# Minibinder mutations against a bacterial BON domain-containing protein

The target is a BON domain-containing protein from bacteria.

Target sequence: MSDEVCRYELNRKVRNILVSHNADMTKISYTSSNRTVCIYGSLWNNNNTDFNMSTVKALVSDLMNIPRVNSIQFDLDNWVIVADPGELVVMKGKESEMLPWGKDKNDPFL

Starting minibinder: SLARIERAIRLLERGEDILLRKIARARRRIAARLASANFSARKYRKDQDDLEENQDMLKQIRAMLRRKRRERAAEIRRQNQ

Computed backbone of the complex, before any changes:
């Protein structure tokens, strides 16, 4: 079995999961090798707004459930995600990327 | 294996820095609300809930950092045997 075929199949599954959650595929990149998936870039939905926390957790869960994946590594500009067995941290990585309208938790005068 | 552990530590340290900045700003926002003539109990409670959520996440990240640093130390010892 060639590593290129396994890599193609893993990349296809990653792409399908990202698309199914409406991720902006122009801002995110991924690679896979030897049962490790690396996801990098920025995670945005297609309408140029942030995902909410529950959607990101669902997306990460779907990625972790891909058969034959032992490790998923995230290196995103706007999210900090660490997914280990029994441990999951998901948090926004940039404070200015709050909801586009009506939320600005960095402004003490609102 | 060591490279993976060190990468996780760097990501968690980035998360810690972000949370510390968010917590500092939230505390400033809360202080400004208490001093404001236009006090809103609803906004004040919301800011307190956000602060508590970030403080809880910080505790989780610090616990994970402690575990990963122990794992790194053990891996270094194993490689030196």
């Amino acid at each position: 079995m060639s590593d290129e075929v396994c890599r193609y199949e893993l990349n296809r599954k990653v792409r399908n999961i990202l698309v199914s959650h409406n991720a902006d595929m122009t801002k995110i990149s991924y690679t896979s090798s030897n049962r490790t998936v690396c996801i990098y870039g920025s995670l945005w939905n297609n309408n140029n707004t942030d995902f909410n926390m529950s959607t990101v957790k669902a997306l990460v869960s779907d990625l972790m459930n891909i058969p034959r994946v032992n490790s998923i590594q995230f290196d995103l500009d706007n999210w900090v995600i660490v997914a280990d067995p029994g441990e999951l941290v998901v948090m926004k990585g940039k404070e200015s990327e709050m909801l586009p309208w009506g939320k600005d938790k960095n402004d003490p005068f609102l | 294996s060591l490279a993976r552990i060190e990468r996780a530590i760097r990501l968690l340290e980035r998360g810690e820095d972000i949370l510390l900045r968010k917590i500092a700003r939230a505390r400033r926002r809360i202080a400004a609300r208490l001093a404001s003539a236009n006090f809103s109990a609803r906004k004040y409670r919301k800011d307190q809930d956000d602060l508590e959520e970030n403080q809880d996440m910080l505790k989780q990240i610090r616990a994970m950092l402690r575990r990963k640093r122990r794992e790194r130390a053990a891996e270094i010892r194993r490689q030196n045997q």

The structures and binding effects described here, however plausible, are computed predictions and have not been measured.

## I18->F

With I18->F, in the binder's first helix, predicted binding weakens. Neither the starting design nor this mutant settles into a reliable position on the target, so no contact explains the cost of the larger, aromatic side chain. The starting design remains the incumbent.

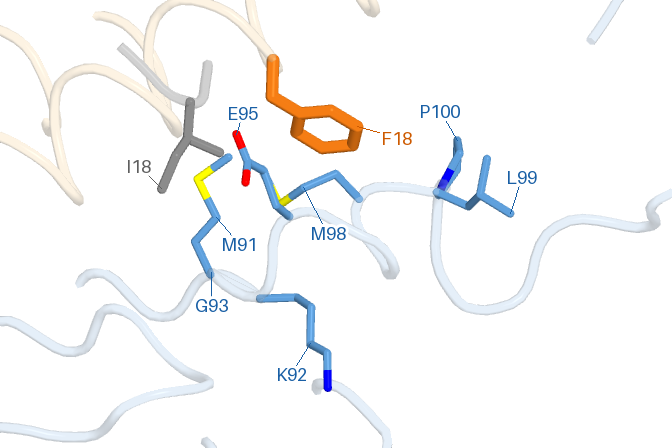
I18->F near target M91, G93, E95 and M98, with the old side chain in gray, the new one in orange and target residues in blue. Only one of the repeated predictions is pictured each time, with dashes for its possible hydrogen bonds; the text counts only contacts that most of the models share.

## R4->E

One would expect the R4->E mutant to bind the target about as tightly as the incumbent. The mutation reverses a charge near the start of the first helix. Placement is uncertain before and after, so this says little about which charge the target prefers there. R4 stays.

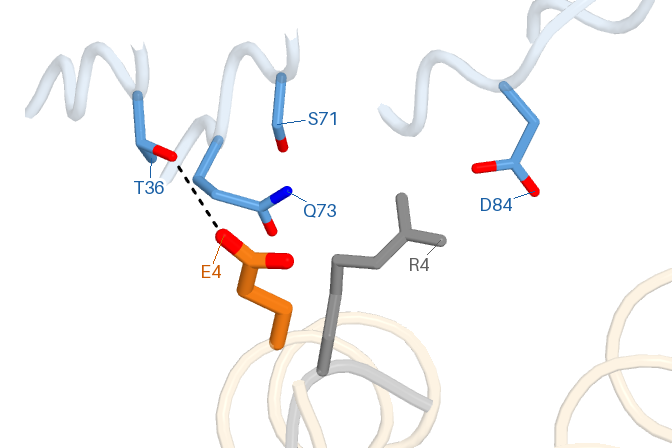
R4->E with target T36, S71, Q73 and D84.

## R33->L

A binder carrying R33->L is predicted to track the incumbent closely. A hydrophobic side chain replaces a positive one late in the first helix, but the models still give no dependable binding mode in which to compare them. The mutation is not kept.

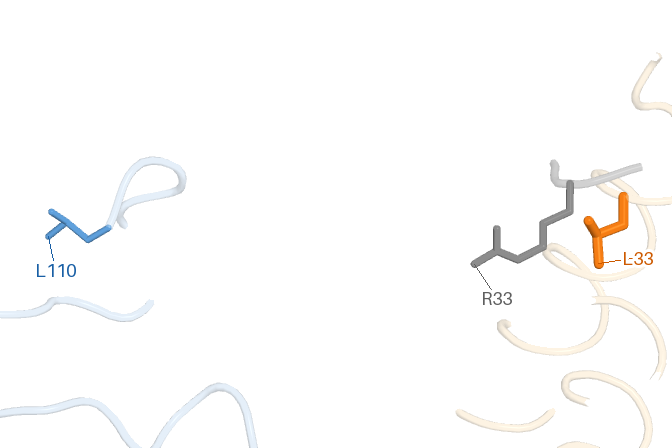
R33->L with target L110.

## R25->H

In silico, R25->H should leave affinity for the target roughly where it is. Histidine is shorter than arginine and mostly uncharged, but with the complex still poorly defined, neither first-helix residue can be assigned a partner. The starting design carries on.

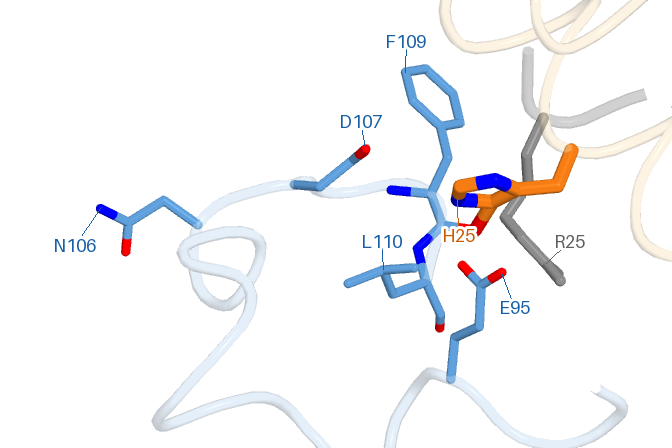
R25->H with target E95, N106, D107, F109 and L110.

## M64->V

For M64->V, in the second helix, the computed call is improved binding relative to the incumbent. The binder now takes up a credible position, with its V64 resting against V89 on a target strand. A compact, branched hydrophobic group may fit this surface better than a long, flexible methionine, although there is no trustworthy earlier structure for comparison. This mutant becomes the incumbent.

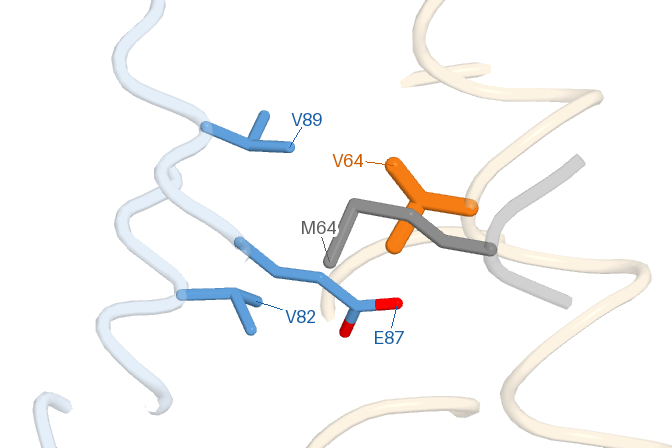
M64->V with target V82, E87 and V89.

## R14->F

With R14->F, modelled binding holds steady. In the incumbent, R14 on the first helix donates hydrogen bonds to the backbone of target L76 and W79. Phenylalanine cannot do that and leans on target V80 instead. Meanwhile, binder R7 gains a hydrogen bond to the backbone of target F74, and binder L11 meets target V82. The gains may offset the loss, and R14 is retained.

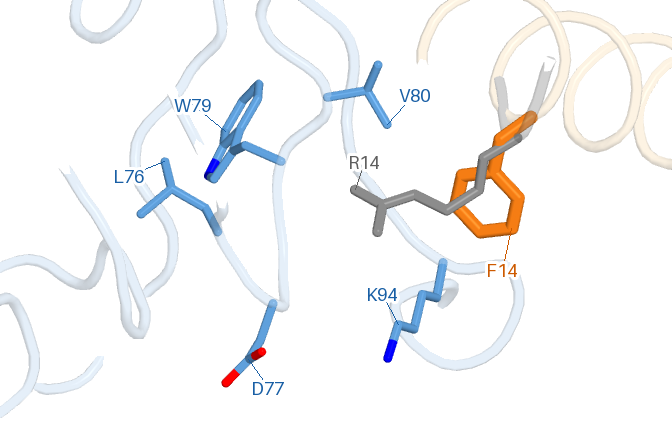
R14->F with target L76, D77, W79, V80 and K94.

## V64->Y

One would expect the V64->Y mutant to bind far more weakly than the incumbent. The valine's contact with target V89 gives way to a complex with no reliable arrangement at all. Since methionine also leaves the placement uncertain, a reasonable inference is that this position has room for only a small side chain. V64 stays.

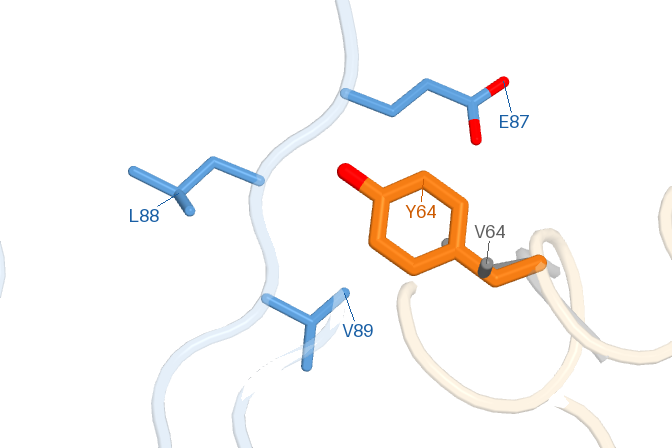
V64->Y with target E87, L88 and V89.

## K43->E

As long as K43->E is the only change, the binder is expected to keep pace with the incumbent. Neither side chain at this second-helix position touches the target consistently, which may be why the charge reversal is tolerated. Elsewhere, binder R25 switches its salt bridge from target E95 to D104, and binder K22 leaves E95. Binder R7 bonds to the target's F74 backbone, and binder L11 reaches target V82. The mutation is dropped.

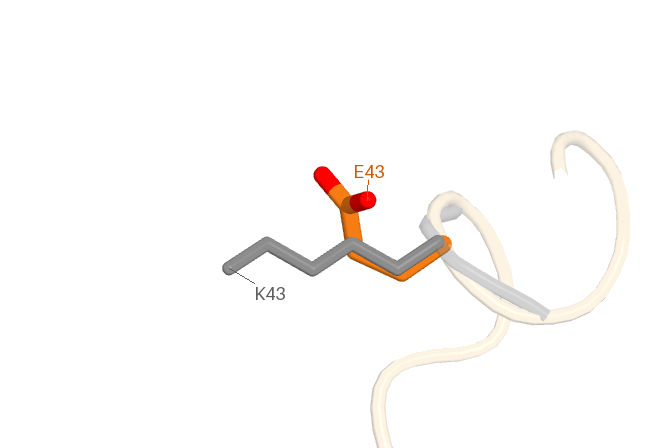
K43->E, with the old binder laid onto the new pose and no target residue near enough to draw.

## R67->T

In silico, R67->T should make little difference to affinity. R67, on the second helix, lies against target E87 and forms a salt bridge with it, whereas the short, neutral threonine only grazes that glutamate. The binder shifts, and its R7 picks up a hydrogen bond to the target's F74 backbone. The salt bridge appears dispensable in this setting, but the incumbent keeps R67.

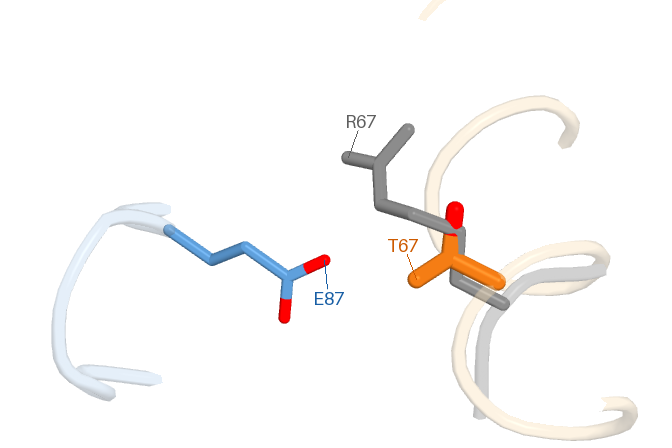
R67->T with target E87.

## R14->T

The prediction for R14->T is essentially unchanged binding. Threonine gives up the hydrogen bonds to the backbone of target L76 and W79 and finds no lasting partner. As the binder moves, its K22 and R25 lose target E95, while its R7 and L11 engage target F74 and V82, respectively. Together with the phenylalanine result, this suggests that the arginine's bonds are not essential. The incumbent is unchanged.

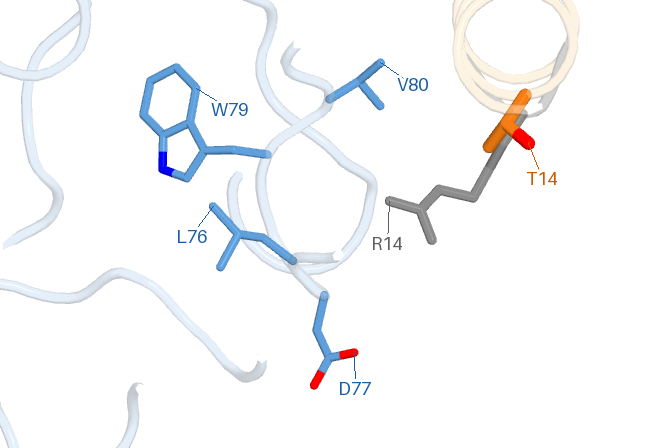
R14->T with target L76, D77, W79 and V80.

## R7->F

With R7->F, predicted binding improves greatly. R7, early in the first helix, only brushes target Q73 in the incumbent. The binder repositions, and the new phenylalanine lies across target Q73, F74 and D75. Two of these are polar, but a strand's backbone and side-chain carbons can still offer a ring a broad surface, and covering it probably accounts for the gain. This mutant is the new incumbent, carrying F7 and V64.

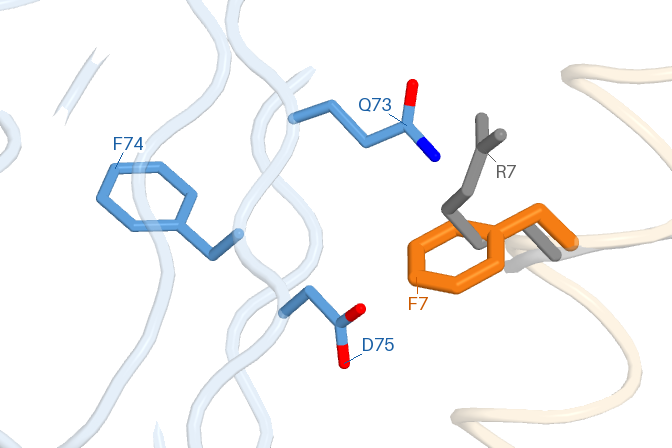
R7->F with target Q73, F74 and D75.

## L12->T

One would expect the L12->T mutant to bind much less tightly than the incumbent. L12, on the first helix, nestles against target V82 and V89, while the smaller, polar threonine scarcely reaches V82. The binder slips, so that its F7 loses target F74 and D75 and its R4 loses a salt bridge to target D84.

New contacts form, from binder R14 to target D75, binder K22 to the target's K92 backbone, and binder V64 to target E87, but they do not make up the difference. The leucine probably anchors the helix on the hydrophobic valines, and it is retained.

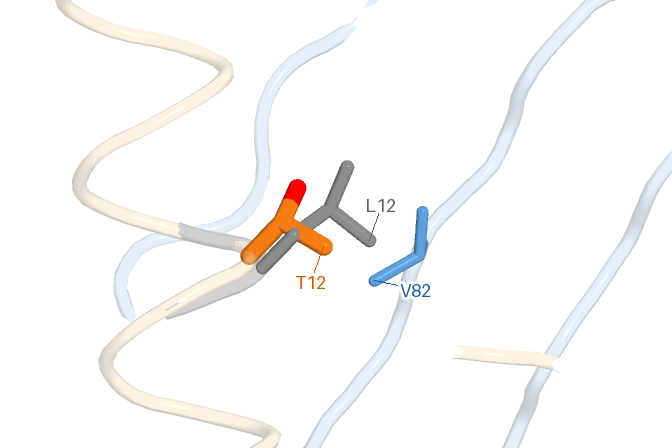
L12->T with target V82, the old binder laid onto the new pose.

## R14->P

A binder carrying R14->P is predicted to underperform the incumbent. The hydrogen bond to the target's L76 backbone disappears, and proline makes no stable contact. The binder shifts, bringing its A8, I18 and R29 against target V82, K94 and F109, respectively. Phenylalanine and threonine shed the same bond without a clear penalty, albeit before F7 is present, so the likelier cause is proline's tendency to distort a helix. R14 stays.

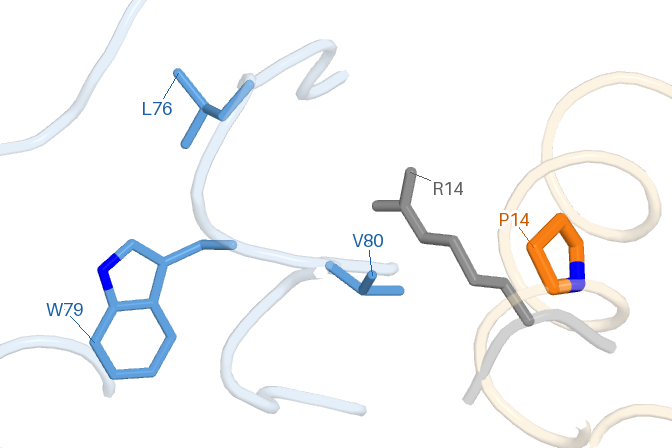
R14->P with target L76, W79 and V80.

## I18->L

In silico, I18->L should lower affinity for the target. I18 sits against target M91 and G93, where a strand runs into a loop. Leucine keeps both and extends to target K94 and E95, so the contacts do not explain the decline. With phenylalanine also unfavorable, the position may prefer isoleucine's particular shape. The mutation is discarded.

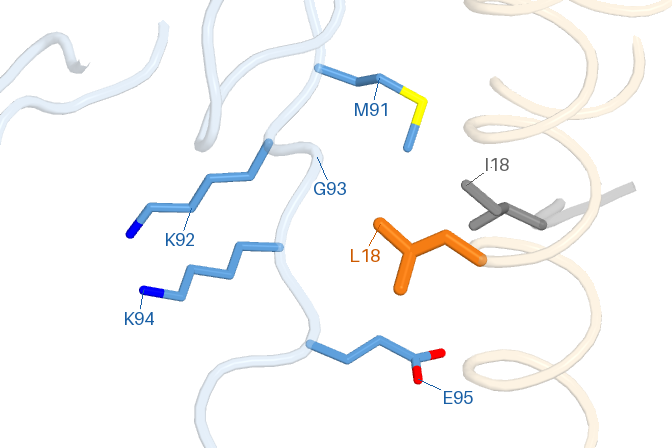
I18->L with target M91, K92, G93, K94 and E95.

## L11->A

For L11->A, the computed call is weaker binding than the incumbent's. L11, on the first helix, makes only light contact with target F74, V80, I81 and V82, and alanine just skims V80 and V82. Binder R14 also loses its bond to the target's L76 backbone, although binder A32 gains contact with target F109. Even a loosely fitted leucine may usefully fill space over this hydrophobic surface, and L11 is kept.

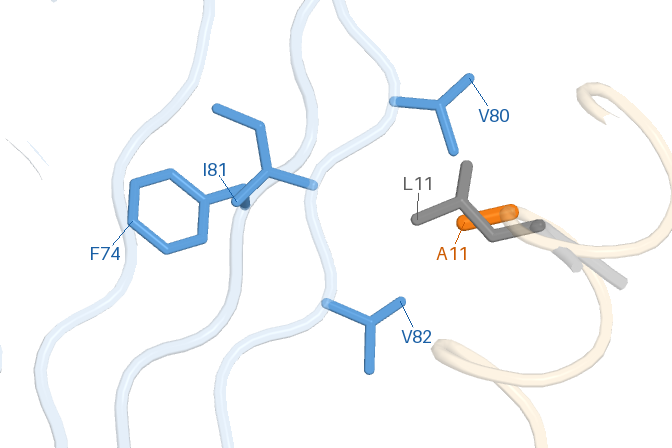
L11->A with target F74, V80, I81 and V82.

## K22->W

With K22->W, predicted binding improves. K22, midway along the first helix, makes only glancing contact with target K92 and E95. Tryptophan settles against E95 and M98 in the target's loop, and a hydrogen bond involving backbone links it to E95. The binder also shifts: its I18 touches target E95, its R21 forms a salt bridge with that residue, and its R29 meets target F109. The large ring plausibly covers the loop better than lysine does, helping its neighbors engage. This mutant becomes the incumbent.

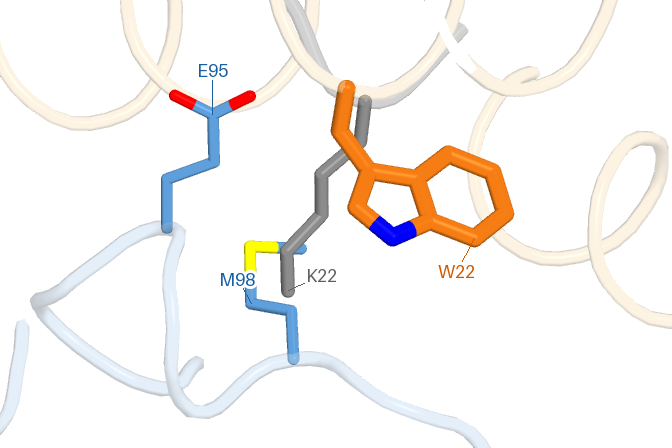
K22->W with target E95 and M98, the old binder laid onto the new pose.

## The resulting design

The best design overall combines M64->V, R7->F and K22->W. It is predicted to bind far better than the starting design, and its interface is modelled with confidence.

Final sequence: SLARIEFAIRLLERGEDILLRWIARARRRIAARLASANFSARKYRKDQDDLEENQDMLKQIRAVLRRKRRERAAEIRRQNQ

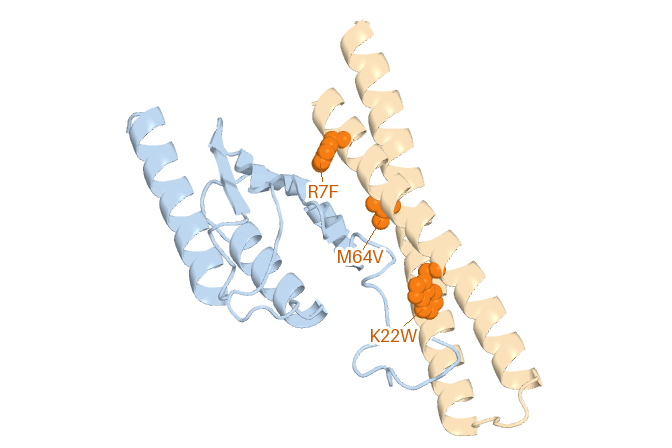
The whole final complex, with the target in pale blue, the binder in pale orange and side chains that differ from the start as orange spheres.

## What this target wants from a binder

The predictions favor well-fitted hydrophobic side chains along the target's strands and the adjoining loop. Aromatic rings suit binder position 7, over target Q73 to D75, and position 22, against target E95 and M98. Between them, the models favor leucine at 11 by target V80, leucine at 12 on target V82 and V89, and isoleucine at 18 by target M91. On the second helix, position 64 does best with a compact valine against target V89.

Other contacts in the final model are not tested by mutation. Binder L19 and I61 cover target M91, and binder R29, A32 and S36 gather around target F109. Positive binder residues pair with the target's acidic ones: R21 with E95, R33 with D107, K43 with D104, R67 with E87, and K68 with D84 and E87. Replacing R33, K43 or R67 in earlier designs has little predicted effect, though only R67 has a defined salt bridge at that stage.

The predictions argue against a long or bulky residue at binder position 64, a small polar one at 12, alanine at 11, and leucine or phenylalanine at 18. Position 14 tolerates quite different side chains, but proline there is best avoided.